How can an antibody match a surface where positive and negative side chains lie among exposed hydrophobic ones? That is the problem posed by this site on an HTH cro/C1-type domain-containing protein. Covering a charged group takes away some of its water, a cost that the surrounding interactions have to repay.

The target sequence is: MKNNIHEQRKQMKLSQAELADLTQVTRQTINAIENNKYDPSLDLAFSIAHILKTPIEKLFIWEEPQND

The starting binder, an antibody Fv, is: VH: QVQLVQSGAEVKKPGSSVKVSCKASGGSSDISAVHWVRQAPGQGLEWMGIISISSGTTYYNQRFKGRVTITADESTSTAYMELSSLRSEDTAVYYCARPSIDDDDDDNEVVWGQGTLVTVSS VL: DIVMTQTPLSLSVTPGQPASISCRSSQSLLDDDGTNLLHWYLQKPGQSPQLLIYEASNRYSGVPDRFSGSGSGTDFTLKISRVEAEDVGVYYCMQDYQAPITFGQGTKLEIK

Folding the sequences together gives this model.
């Protein structure tokens, strides 16, 4: 799922490692989510949105799945 | 250059609480998160927790069993660490810091406060 | 919690001689992007910790090139090619792969 985490995190001057600490995941997990390689759990998605002070629907961009 | 300036040394009795302040100042005072780390005399470094200044979100090292509370005041760029039910083994220098570094092209600065000695004795 | 183990815990070095410090983690600190989330700090007597090496091998700004770091995964090494008097203090490895952030026990370096 596409997202704006990188942009919002940079605006807040928060490192990937710091966001990971605050959300109780590894830096690797945050990096993978930012690069659209891994979809967060719902709880993690809300935690990220809260920390970044960004409504979840503006932070994550859902697109209808395409066949193939 | 960003500096982290901490409150002064304190002497406390067992069972009481201590609250240490950490103010970001100098250069750019825009600070997003603060960590707390302590060091008992002659001992190593022990991470206590982190706070996001703007969101107020925290995560604590479980070793403190709910005795640590970290808060922040975004308007003054100040973080606070409160340790309750003090014991003699809590005698330590308490640091606030941004010890994490990232390859991201911004926010690569590591900074540590000067430390605050807290002495717990009867 | 990720346990960080340093060896030796104490090191006495003749000025101008090399020094080497080992750090071992209880689990891999290697991120999928090839980054090792292992860092080296120096705490000089009476001072706050200072970053020397980040991500296993990168020297932090202002750190002399006689300091170098190497290793990957669980085994890391800090080397000082020629120890100087100003290098006295306690060296810590630190991981920020996941919270809680943890440090090695420290290696005290002295001049003999």
């Amino acid at each position: 799922m596409k997202n704006n985490i990188h942009e919002q995190r940079k605006q807040m001057k928060l490192s990937q490692a710091e966001l990971a600490d605050l959300t109780q995941v590894t830096r690797q997990t945050i990096n993978a989510i930012e690069n659209n390689k891994y979809d967060p759990s719902l709880d993690l998605a809300f935690s990220i949105a809260h920390i970044l002070k960004t409504p979840i629907e503006k932070l994550f961009i859902w697109e209808e799945p395409q066949n193939d | 250059q960003v500096q982290l300036v901490q409150s002064g040394a304190e002497v406390k009795k067992p069972g009481s609480s201590v609250k240490v302040s950490c103010k970001a100042s100098g250069g750019s005072s825009d600070i997003s998160a603060v960590h707390w780390v302590r060091q008992a005399p002659g001992q190593g470094l022990e991470w206590m927790g982190i706070i996001s200044i703007s969101s107020g979100t925290t995560y604590y090292n479980q070793r403190f069993k709910g005795r640590v509370t970290i808060t922040a005041d975004e308007s003054t760029s100040t973080a606070y660490m409160e340790l309750s039910s003090l014991r003699s083994e809590d005698t330590a220098v308490y640091y606030c810091a941004r010890p994490s570094i990232d390859d991201d092209d911004d926010d690569n600065e590591v900074v540590w406060g000067q430390g605050t000695l807290v002495t717990v004795s009867s | 919690d990720i346990v960080m183990t340093q060896t030796p815990l104490s090191l006495s070095v003749t000025p101008g001689q090399p020094a080497s410090i080992s750090c071992r983690s209880s689990q891999s600190l290697l991120d999928d992007d090839g980054t090792n989330l292992l860092h080296w700090y120096l705490q000089k007597p009476g001072q706050s910790p200072q970053l020397l090496i980040y991500e296993a091998s990168n020297r932090y700004s202002g750190v002399p090139d006689r300091f170098s770091g190497s290793g990957s995964g669980t085994d890391f090494t800090l080397k000082i090619s020629r120890v100087e008097a100003e290098d006295v203090g306690v060296y810590y490895c630190m991981q920020d792969y996941q919270a809680p952030i943890t440090f090695g026990q420290g290696t005290k370096l002295e001049i003999k």

All structures and changes in binding here come from computation, not experiment. Binder residues carry H: for the heavy chain or L: for the light chain, and target residues have no prefix. Numbering runs sequentially along each chain, without an antibody numbering scheme. Each mutant is made from, and compared with, the baseline, meaning the best design so far.

What does L:D31→T do in CDR-L1? Predicted binding is stronger, and this mutant becomes the baseline. The aspartate forms a salt bridge with R27 and rests against Q28. Threonine keeps only the Q28 contact, and neighbouring L:D32 loses its hydrogen bond to Q28. These losses do not explain the gain, though a neutral side chain may be cheaper to shield from water.

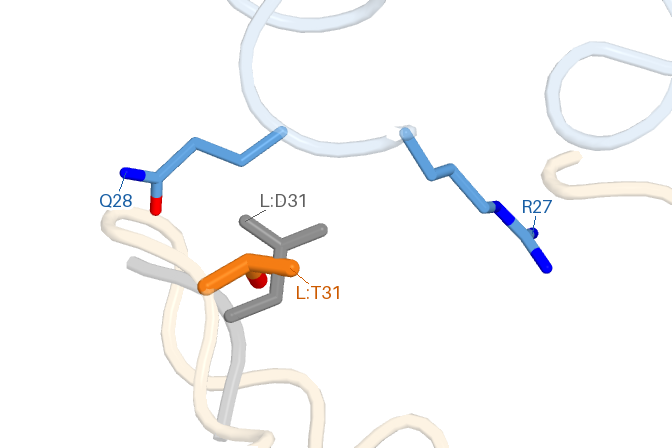
L:D31→T is shown with the old side chain in gray, the new one in orange, and target residues R27 and Q28 in blue. Throughout, dashed lines are the polar contacts of just the one model drawn; some don't hold up in repeat predictions, and the text doesn't count them.

How does H:I50→V + H:D104→N, spanning CDR-H2 and CDR-H3, fare? The modelled interface deteriorates, so the baseline stands. Isoleucine lies against E18, D21 and L22, whereas valine, a carbon shorter, reaches only L22. H:104 merely grazes the target as either aspartate or asparagine. Lost packing is a plausible cause, but the two replacements are not tested separately.

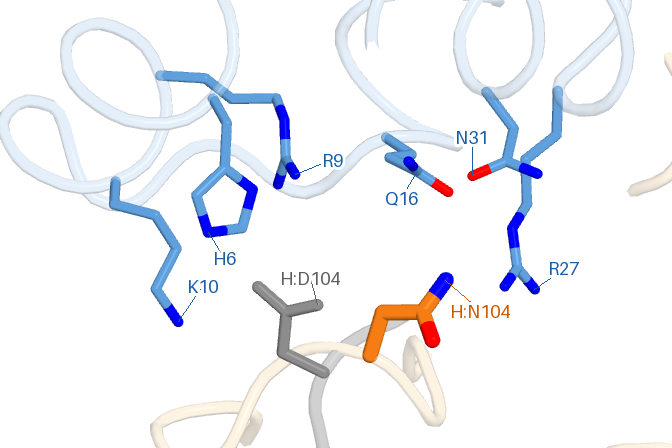
H:D104→N is shown with target residues H6, R9, K10, Q16, R27 and N31.

What follows from H:S55→D in CDR-H2? Predicted binding is about the same, and serine stays. Its contact with I51 gives way to a hydrogen bond between the aspartate and the target's H50, while H:T57 stops packing against L22. The polar gain may roughly offset the lost packing.

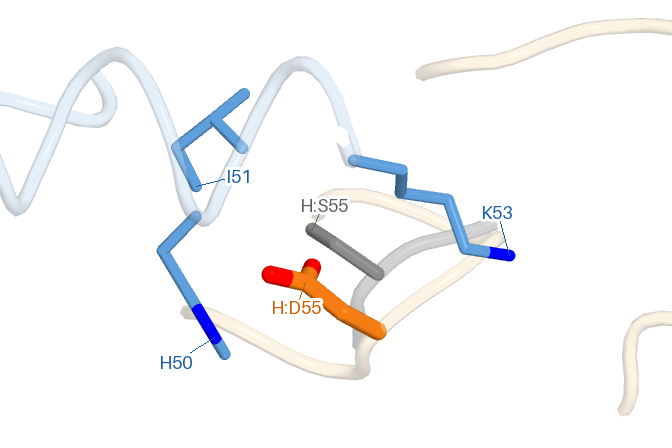
H:S55→D appears beside target residues H50, I51 and K53.

What happens with H:S32→R + H:D104→E, in CDR-H1 and CDR-H3? Predicted binding is weaker, and the pair is dropped. Serine hydrogen-bonds to the backbone of M12 and K13 and sits against L14. Arginine leans on M12 and K13 without those bonds. At H:104, a marginal contact becomes no stable contact at all. Arginine may be too bulky beside this target loop, although the glutamate could also contribute.

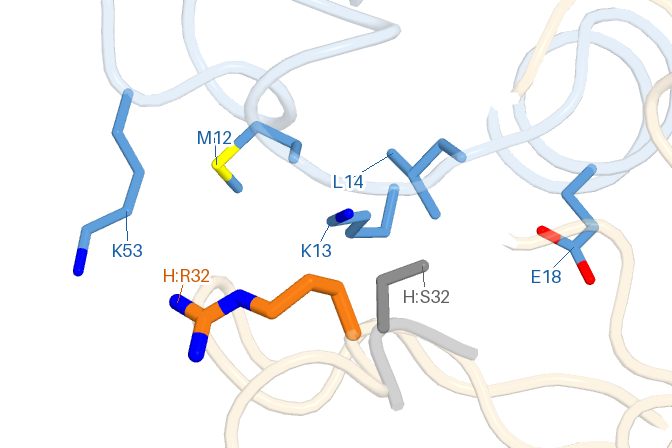
H:S32→R is drawn with target residues M12, K13, L14, E18 and K53.

How does the charge reversal H:R98→E in CDR-H3 turn out? The modelled interface deteriorates, and arginine is retained. It makes a salt bridge with E18 and a hydrogen bond to the K13 backbone. Glutamate supplies neither and puts its own negative charge near E18. H:S100 now touches and hydrogen-bonds to E18, and H:D104 meets K10, but these additions apparently cannot make up for turning attraction into repulsion.

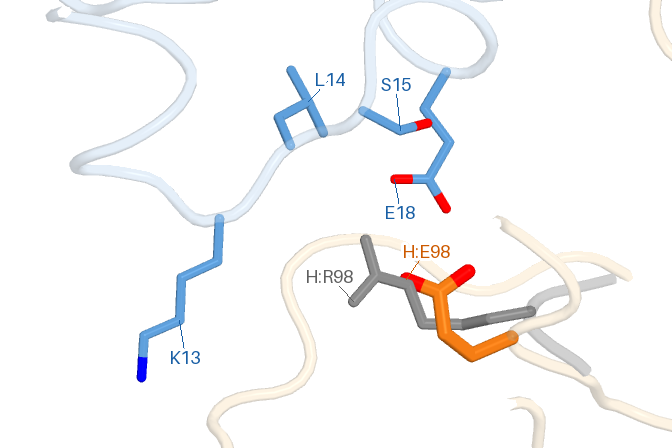
H:R98→E is shown near target residues K13, L14, S15 and E18.

What comes of H:A33→K + H:R98→H, in CDR-H1 and CDR-H3? Predicted binding is far weaker, and neither replacement is kept. In the baseline, both the alanine and the arginine contact E18. The mutant cannot be placed reliably on the target, so its contacts are unknown. Lysine may overfill the alanine's space, and histidine, shorter and mostly neutral, is unlikely to preserve arginine's salt bridge. Their shares of the loss cannot be separated.

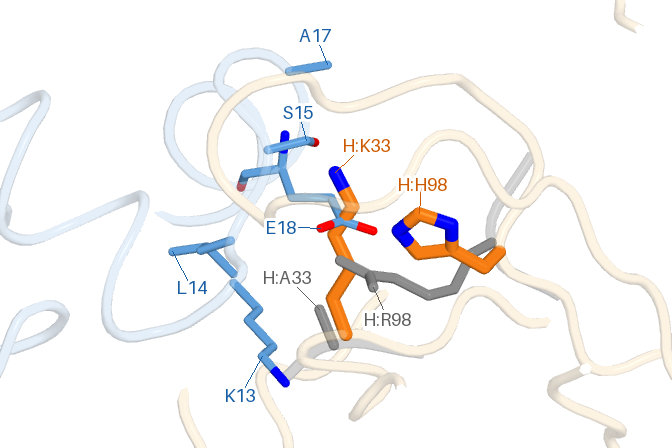
H:A33→K + H:R98→H is laid onto the baseline's pose, with target residues K13, L14, S15, A17 and E18.

What is the effect of H:D30→Q + H:N108→Q, also in CDR-H1 and CDR-H3? The modelled interface holds level, leaving the baseline in place. H:30 only brushes K13 before and after. At H:108, the longer glutamine extends a faint contact with S15 to K13, L14 and E18. Such glancing encounters probably add little.

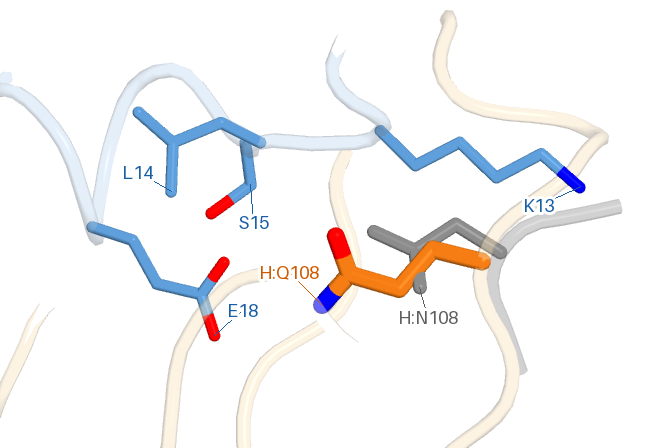
H:N108→Q appears with target residues K13, L14, S15 and E18.

How does H:Y59→D in CDR-H2 compare with the baseline? Its predicted binding is weaker, so tyrosine remains. The tyrosine lies against Q24, while the much shorter aspartate only skims Q24 and D21. Losing the broad aromatic surface is the likely cost, and bringing another acid toward D21 may add to it.

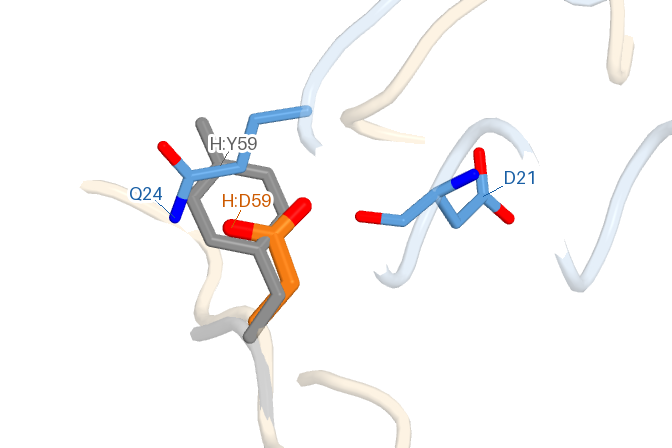
H:Y59→D is drawn beside target residues D21 and Q24.

What does H:D102→N do in CDR-H3? Predicted binding hardly moves, and the replacement is not adopted. Aspartate and asparagine have nearly the same shape, and both sit against S15. This suggests that the charge at H:102 brings little net benefit in this baseline.

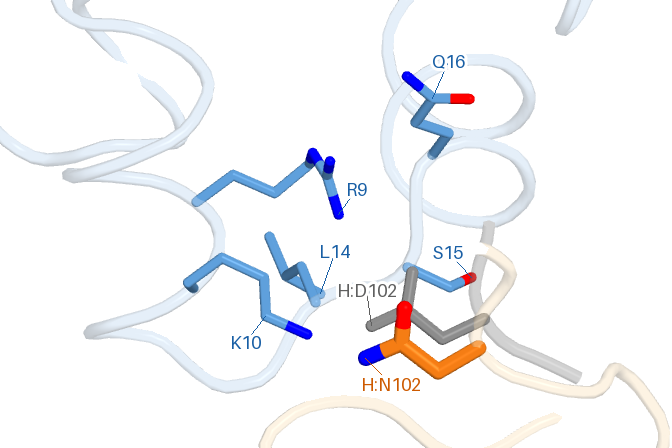
H:D102→N is shown among target residues R9, K10, L14, S15 and Q16.

And what of H:N108→L in the same loop? The modelled interface is about as good as before, and asparagine stays. Its faint contact with S15 disappears, and leucine finds no lasting partner. Together with the glutamine mutant, this points to a position with little role in recognition.

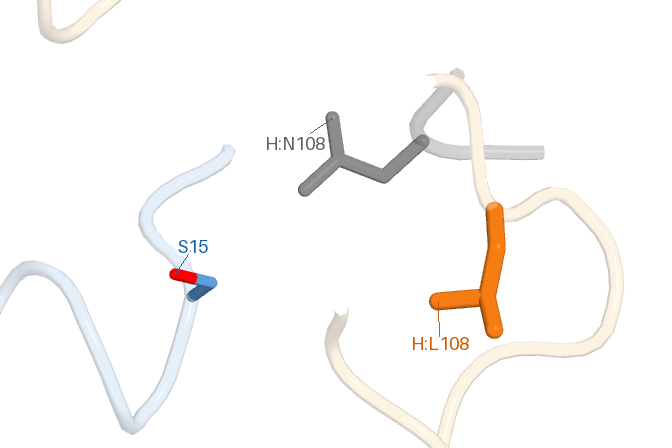
H:N108→L is shown with target residue S15.

What happens with H:S32→G + H:D107→E, in CDR-H1 and CDR-H3? The modelled interface improves, and both replacements enter the baseline. Glycine gives up serine's hydrogen bonds to the M12 and K13 backbone and only grazes M12, K13 and L14. H:S52 also loses its packing against L22, and neither acid at H:107 holds a steady contact. The contacts leave the gain unexplained. Glycine might let the loop settle more comfortably, but neither replacement can be credited alone.

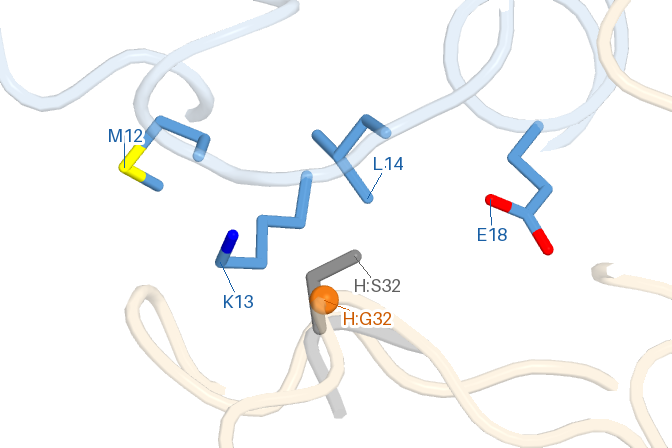
H:S32→G appears near target residues M12, K13, L14 and E18.

Where does H:T57→G in CDR-H2 leave the design? Predicted binding is essentially unchanged, and the baseline keeps threonine. Its packing against L22 and I51 fades to a light touch with glycine, while H:S55 gains a hydrogen bond to the I51 backbone. That bond may compensate for the missing side chain.

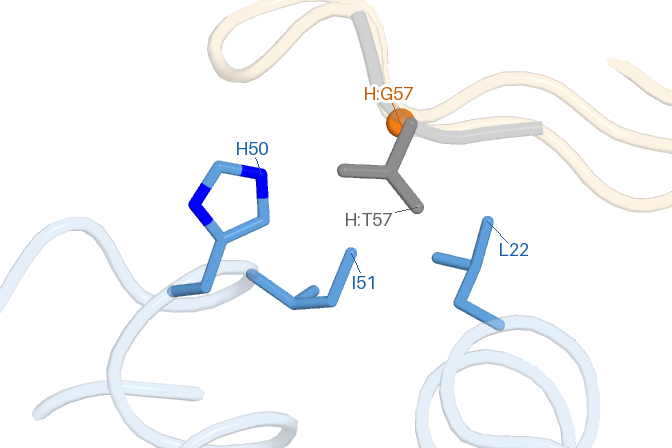
H:T57→G is drawn with target residues L22, H50 and I51.

What results from H:S52→Y, also in CDR-H2? The modelled interface deteriorates sharply, and the mutant is discarded. Serine scarcely reaches M12 and L22. Tyrosine presses against A17, E18 and D21 and hydrogen-bonds to D21, but the antibody shifts on the target. H:S55 gains a hydrogen bond to E18, H:Y59 meets D21, and L:L37 meets Q28. Meanwhile, E18 loses its hydrogen bond with H:H35 and its packing with H:A33 and H:I50. The large ring seems to make its contacts by displacing a more favorable arrangement.

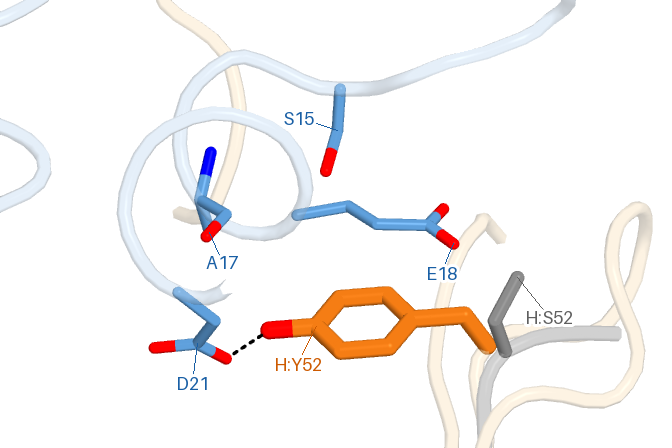
H:S52→Y is shown with the old binder laid onto the new pose, beside target residues S15, A17, E18 and D21.

How does H:A33→D in CDR-H1 fare? Predicted binding is much weaker, so alanine stays. Its methyl group rests against E18, whereas the mutant yields no trustworthy pose from which to read contacts. Aspartate could repel E18, but the mutant carrying lysine here also does very poorly. Too little room for a larger, charged side chain would fit both results, though the lysine comes with a second replacement.

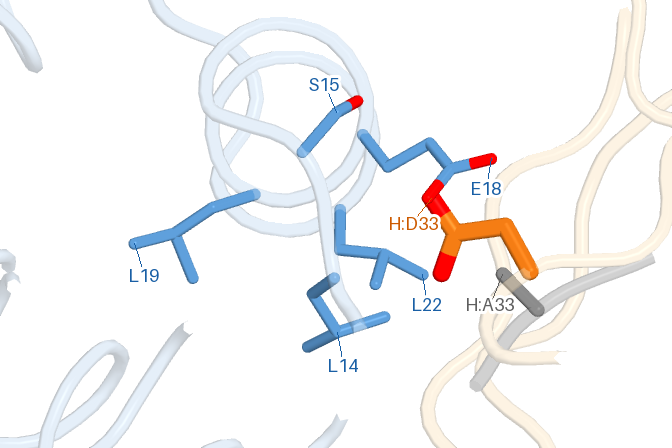
H:A33→D is laid onto the baseline's pose, with target residues L14, S15, E18, L19 and L22.

What is the effect of L:I101→R in CDR-L3? Predicted binding is stronger, and the replacement is kept. Isoleucine hardly reaches D21, while the longer, positive arginine forms a salt bridge with it. Elsewhere, H:S55 and H:D102 gain hydrogen bonds to the backbone of I51 and Q16, respectively, and H:R98 gains packing against E18 as H:A33 loses it. H:D102 and H:D104 give up salt bridges with K10. Pairing D21 probably drives the gain, although these rearrangements may matter too.

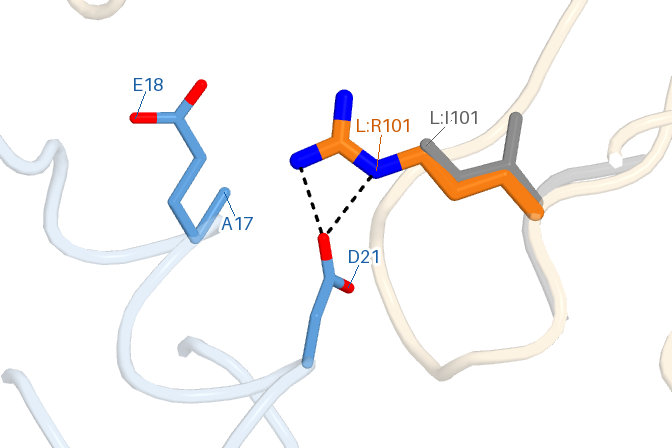
L:I101→R appears beside target residues A17, E18 and D21.

The best design overall carries L:D31→T + H:S32→G + H:D107→E + L:I101→R. Its predicted binding is far stronger than that of the starting antibody, and its interface is modelled with confidence.

Its sequence is: VH: QVQLVQSGAEVKKPGSSVKVSCKASGGSSDIGAVHWVRQAPGQGLEWMGIISISSGTTYYNQRFKGRVTITADESTSTAYMELSSLRSEDTAVYYCARPSIDDDDDENEVVWGQGTLVTVSS VL: DIVMTQTPLSLSVTPGQPASISCRSSQSLLTDDGTNLLHWYLQKPGQSPQLLIYEASNRYSGVPDRFSGSGSGTDFTLKISRVEAEDVGVYYCMQDYQAPRTFGQGTKLEIK

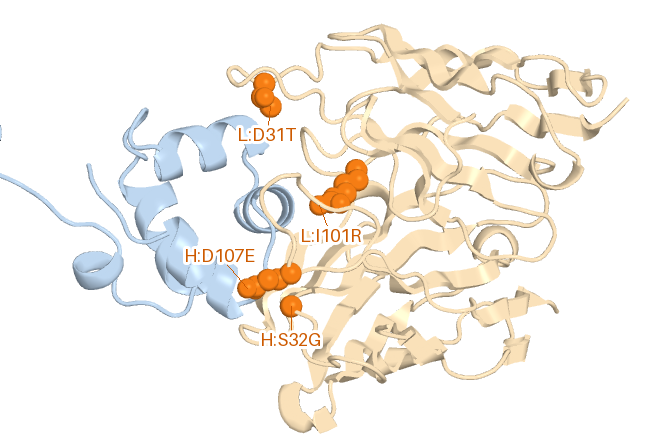
The whole final complex is shown with the target in pale blue, the binder in pale orange, and the side chains that differ from the start as orange spheres.

What, then, does this target want from a binder? The predictions favor long, positive side chains facing its helical acids: H:R98 for E18, supported by a hydrogen bond from H:H35, and L:R101 for D21. Around these they favor substantial packing surfaces, with aromatic H:Y59 against Q24 and, less certainly, H:I50 across E18, D21 and L22. The target's basic residues meet acids in the final model, where H:D105 pairs with R9 and K10, and H:D102 and L:E55 pair with R27. Not every acid is needed, however, since asparagine is tolerated at H:102 and neutral threonine is preferred at L:31, beside Q28.

The predictions also favor small residues at H:33 and H:52, and probably at H:32, where the evidence comes only from paired replacements. They argue against placing an acid next to E18, trimming the packing at H:59 or perhaps H:50, and adding bulk that makes new contacts at the price of disturbing the fit around E18.